Shaping a minibinder against a bacterial DUF3168 domain-containing protein

A helical glutamate, met by three binder side chains at once, marked the binding site on the target, a bacterial DUF3168 domain-containing protein. All structures and effects on binding described here were computed, so they are plausible estimates rather than measurements.

Target sequence: MLPPVYQTIQSPELSAIVGDKIGRHGSIEQGTQAPYVTWSLVSGQPYDQLSGTPPSDFMPTQIDSWSMDDAQVEVMASTIRTSLDAARICNRIVINQREPDTKLYRIGIEADFITHR

Starting binder, 94 residues: SLFERFAREAERRVRELLRERGYTDVELLRVLSVRTERYVIFFFVARALRGGERIPLIIAVVASRESGEVFIAGGNKISEETYEARVRAARAAQ

That glutamate was E74, and the binder reached it with T36, R38 and Y39. Binder strands lay across two helical stretches of the target, one around P12 to I17 and the other around D70 to T82, while the binder's second helix covered P12 and E13. Each mutant carried one binder substitution and was compared with the baseline, the best design up to that point.

T36H sharply reduced predicted binding. The loop threonine had formed a hydrogen bond to target E74, whereas the histidine mutant could not be placed reliably on the target. The larger ring may have been unable to reproduce that bond.

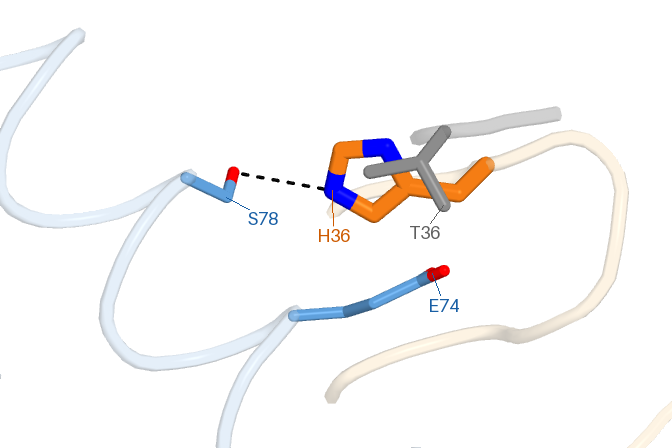
T36H near target E74 and S78, with the old side chain in gray, the new one in orange and target residues in blue. Dashes in these pictures mark polar contacts in a single prediction; the discussion ignores those that don't recur across predictions.

With F43R, predicted binding was greatly reduced. The phenylalanine on strand 2 had rested against target E13, and the mutant had no dependable bound arrangement. Although arginine can pair with glutamate, a nonpolar ring probably suited this spot better.

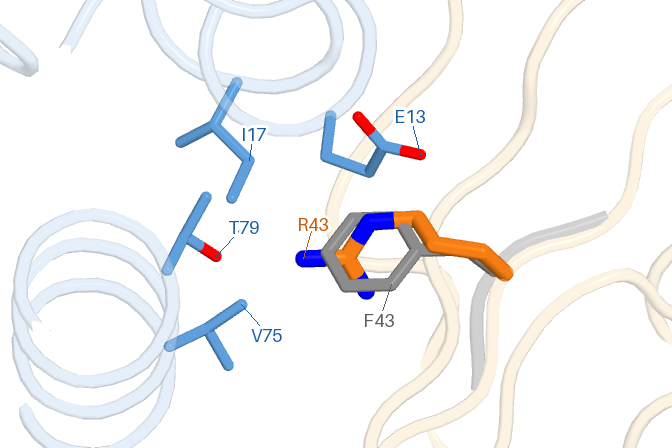
F43R, laid onto the earlier design's pose, with target E13, I17, V75 and T79.

N76V reduced predicted binding. On strand 4, the asparagine had hydrogen-bonded to the backbone of target S15. Valine instead touched S15 and A16, and binder F71 gained contact with target A71, but this packing apparently did not repay the lost bond.

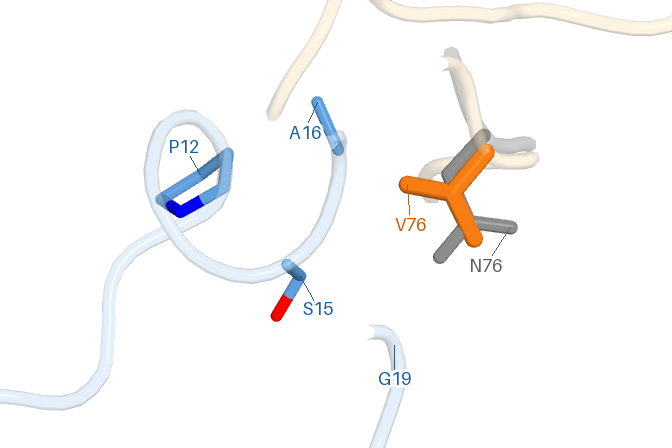
N76V with target P12, S15, A16 and G19.

G75M improved predicted binding and entered the baseline. The backbone hydrogen bond between this strand 4 position and target A16 remained, while binder F71 now packed against target A71 and binder N76 against target S15. Methionine added no contact of its own, so replacing a flexible glycine may have steadied the strand.

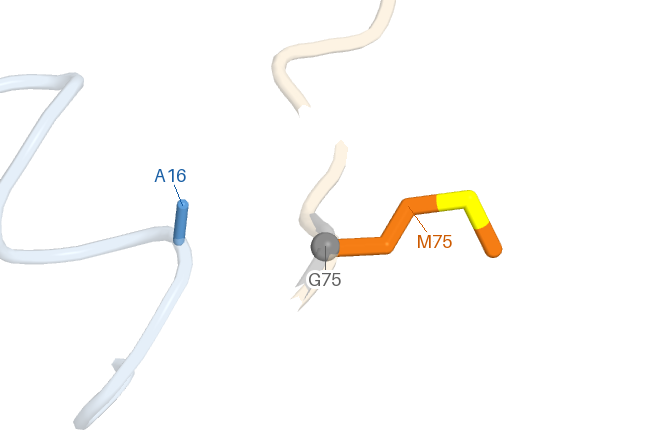
G75M beside target A16.

Predicted binding was much reduced by T36A. Alanine lacked the hydroxyl that had bonded to target E74 and made no lasting contact. Since both a smaller and a larger replacement fared badly, the threonine's hydrogen bond was probably what mattered.

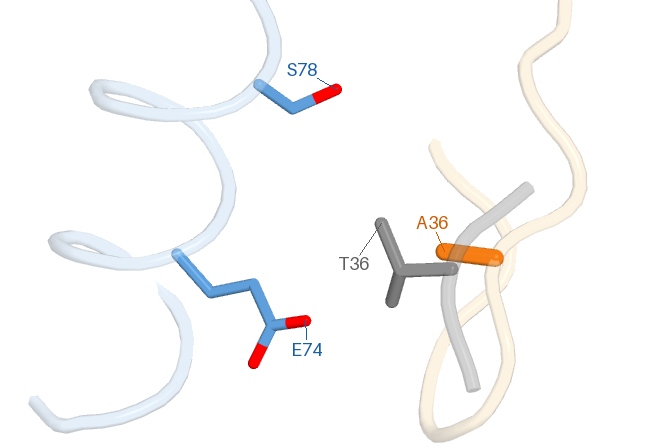
T36A with target E74 and S78.

For F71K, predicted binding was improved, and the lysine was carried forward with M75. The strand 4 phenylalanine had leaned on target A71, whereas lysine formed a salt bridge with D69 in a target loop. A positive charge seemed the better match for this acidic edge of the site.

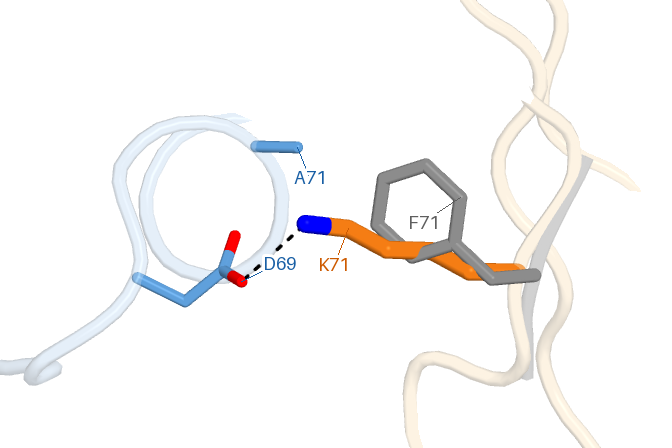
F71K with target D69 and A71.

F43N left predicted binding severely reduced. Asparagine only grazed target E13, and binder I58 lost its contact with target A16, although binder A73 gained one with target V75. The short polar side chain likely left the ring's space unfilled.

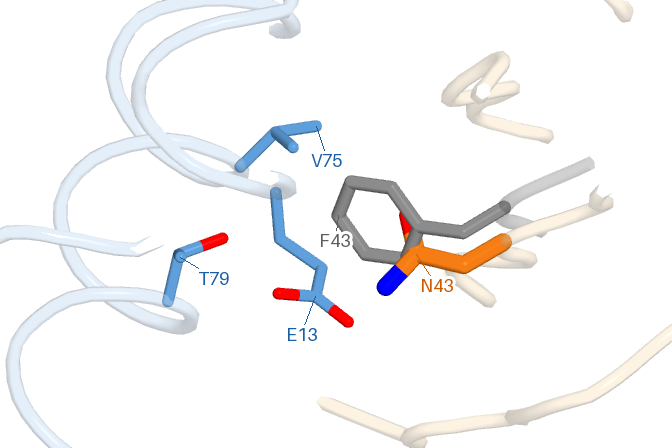
F43N with target E13, V75 and T79.

After I41Q, predicted binding was essentially unchanged, so isoleucine stayed on strand 2. Glutamine preserved the packing against target V75 and added a hydrogen bond to target S78. That bond may only have offset the cost of taking an amide out of water.

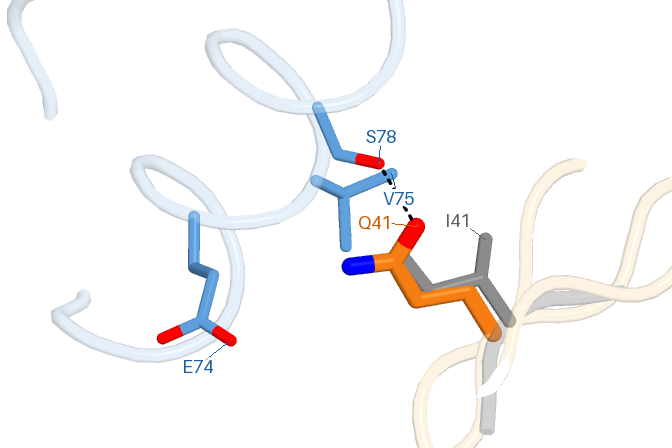
I41Q with target E74, V75 and S78.

R86V made little difference to predicted binding and was not kept. On helix 2, valine retained the contact with target P12 but gave up the salt bridge to target E13, which binder L32 now touched. Either the bridge contributed little or the new packing compensated for it.

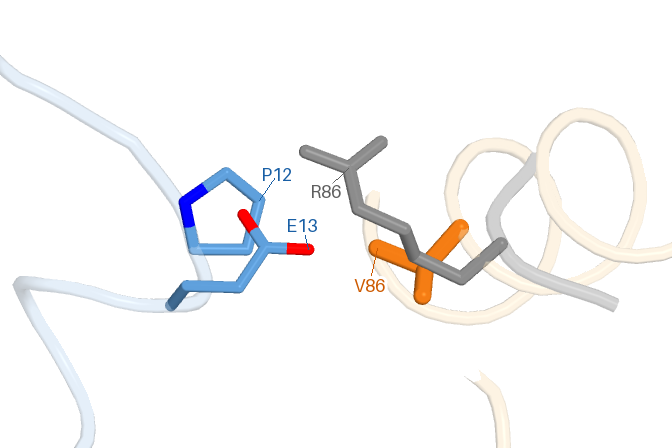
R86V with target P12 and E13.

Predicted binding held steady with M75A, and the baseline kept methionine. Alanine made the same backbone hydrogen bond to target A16. This suggested that the earlier gain had come from removing glycine and owed little to methionine's length.

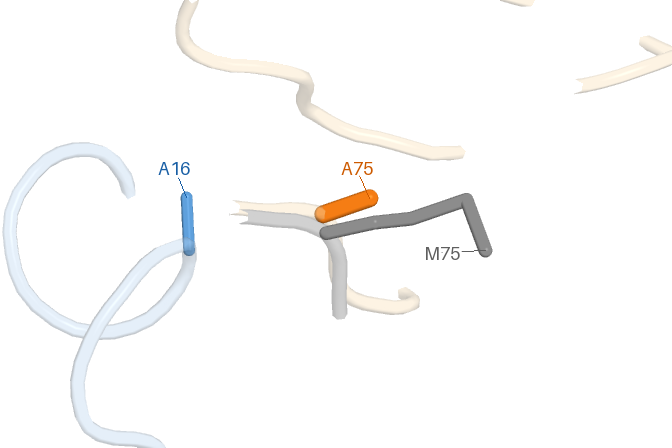
M75A beside target A16.

F43Q strongly reduced predicted binding. Glutamine still lay against target E13, and binder Y39 and A73 gained contacts with target D70 and V75, respectively. However, binder I58 parted from target A16, A60 parted from target I17, and N76 lost its bond to the target backbone. The ring apparently helped seat the surrounding sheet in a way that polar replacements could not.

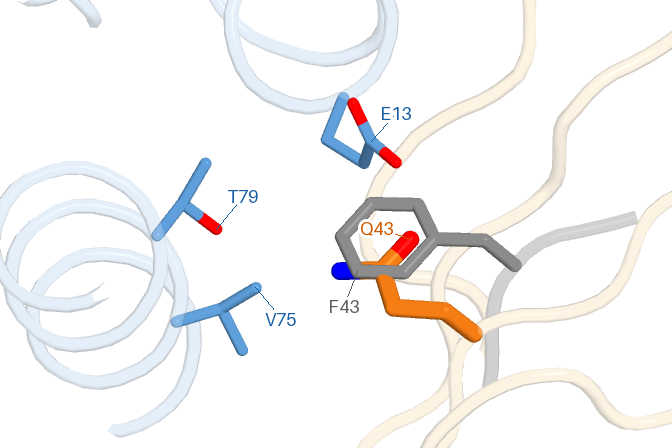
F43Q with target E13, V75 and T79.

In the N76F mutant, predicted binding was greatly reduced. The hydrogen bond to the backbone of target S15 disappeared, phenylalanine found no stable partner, and the binder shifted on the target. Besides lacking an amide, the ring was perhaps too bulky for the original arrangement.

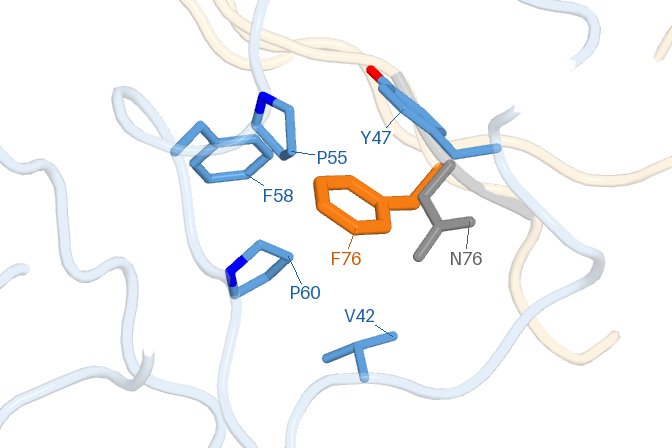
N76F, with the old binder laid onto the new pose, and target V42, Y47, P55, F58 and P60.

M75I left predicted binding about the same, so methionine again stayed. The backbone bond to target A16 persisted. Small, long and branched side chains had now served similarly, consistent with a position that worked through its main chain.

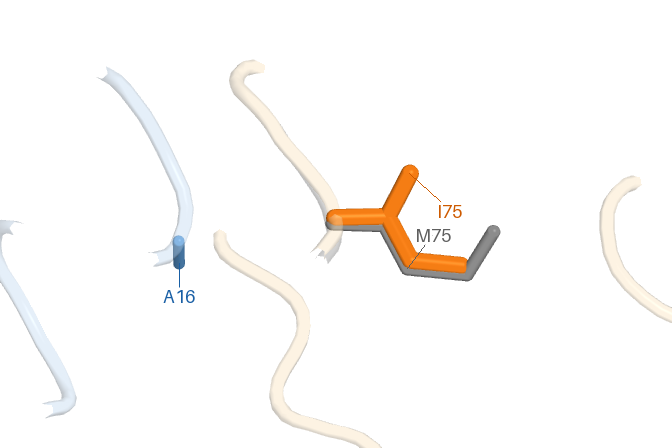
M75I beside target A16.

With V34L, predicted binding was improved, and leucine joined K71 and M75 in the baseline. Valine on strand 1 had scarcely reached target S78, but leucine settled against it, and nearby binder T36 added packing against target E74. One extra carbon seemed to close a gap.

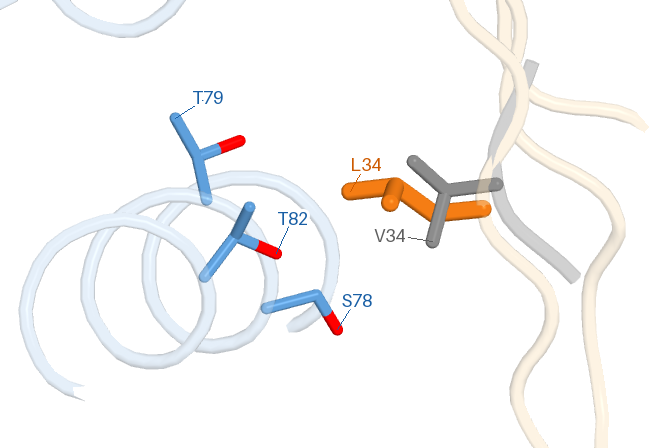
V34L with target S78, T79 and T82.

Predicted binding was reduced by R38D. The loop arginine had formed salt bridges with target D70 and E74, while aspartate held no persistent contact. It was shorter, and the two acids probably repelled its negative charge.

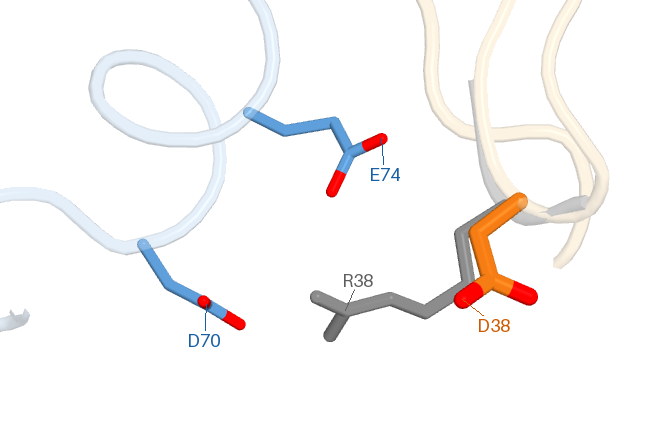
R38D with target D70 and E74.

N76R reduced predicted binding by a wide margin. Asparagine had both packed against target S15 and bonded to its backbone, and with arginine the binder's placement became uncertain. Arginine can donate hydrogen bonds too, so the asparagine's short reach was likely important.

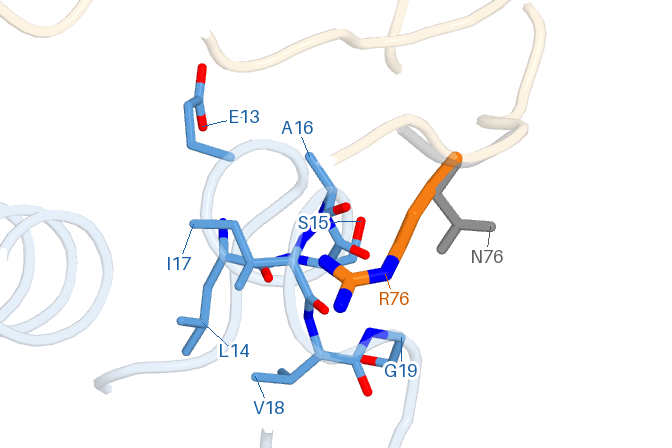
N76R, laid onto the earlier design's pose, with target residues E13 through G19.

For binder T82S, predicted binding was steeply reduced. Threonine and serine both packed against target P12 from helix 2. The substitution removed only a methyl group, and the contacts did not explain so large an effect.

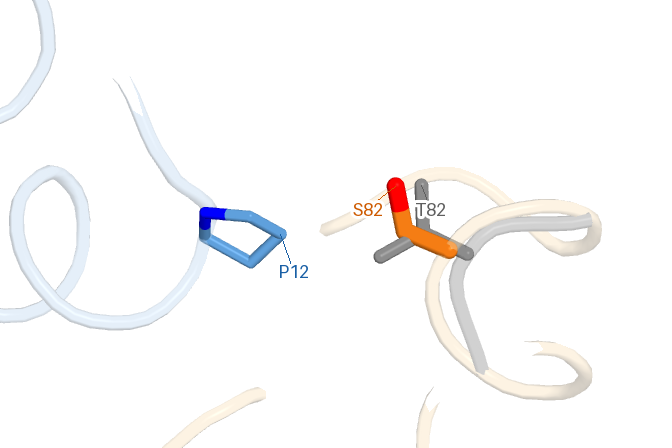
Binder T82S beside target P12.

The best design overall was V34L/F71K/G75M. Its predicted binding was greatly improved over the start, and its interface was modelled with confidence.

Final binder: SLFERFAREAERRVRELLRERGYTDVELLRVLSLRTERYVIFFFVARALRGGERIPLIIAVVASRESGEVKIAGMNKISEETYEARVRAARAAQ

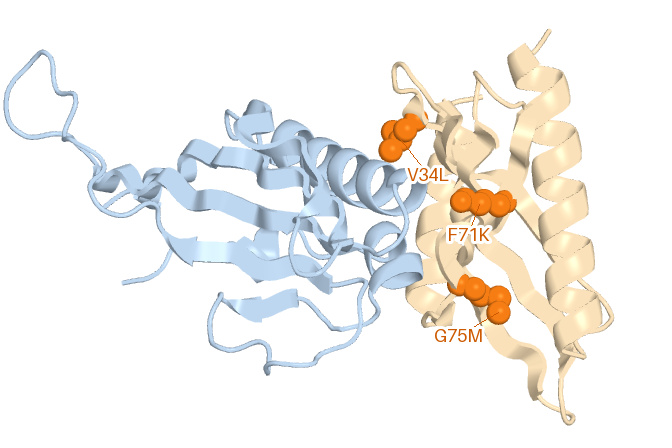
The whole final complex, with the target in pale blue, the binder in pale orange and the V34L/F71K/G75M side chains as orange spheres.

Taken together, the predictions favored a binder that met the target's acidic patch with positive charges and a hydroxyl: K71 for target D69, R38 for target D70 and E74, and T36 for a hydrogen bond to E74. Across the sheet they favored nonpolar packing, with the ring of F43 against target E13 and L34 long enough to reach target S78. Binder Y39, I58, A60 and V62 also packed at the interface but were not varied. Along the target's P12 to A16 stretch, the preferred binder residues were asparagine at 76, threonine at 82, and methionine, alanine or isoleucine at 75.

Binder positions 41 and 86 each tolerated the one substitution tried. The choices to avoid, by these predictions, were glycine at 75, a polar or charged side chain at 43, an acid at 38, histidine or alanine at 36, a nonpolar or long side chain at 76, and serine at 82.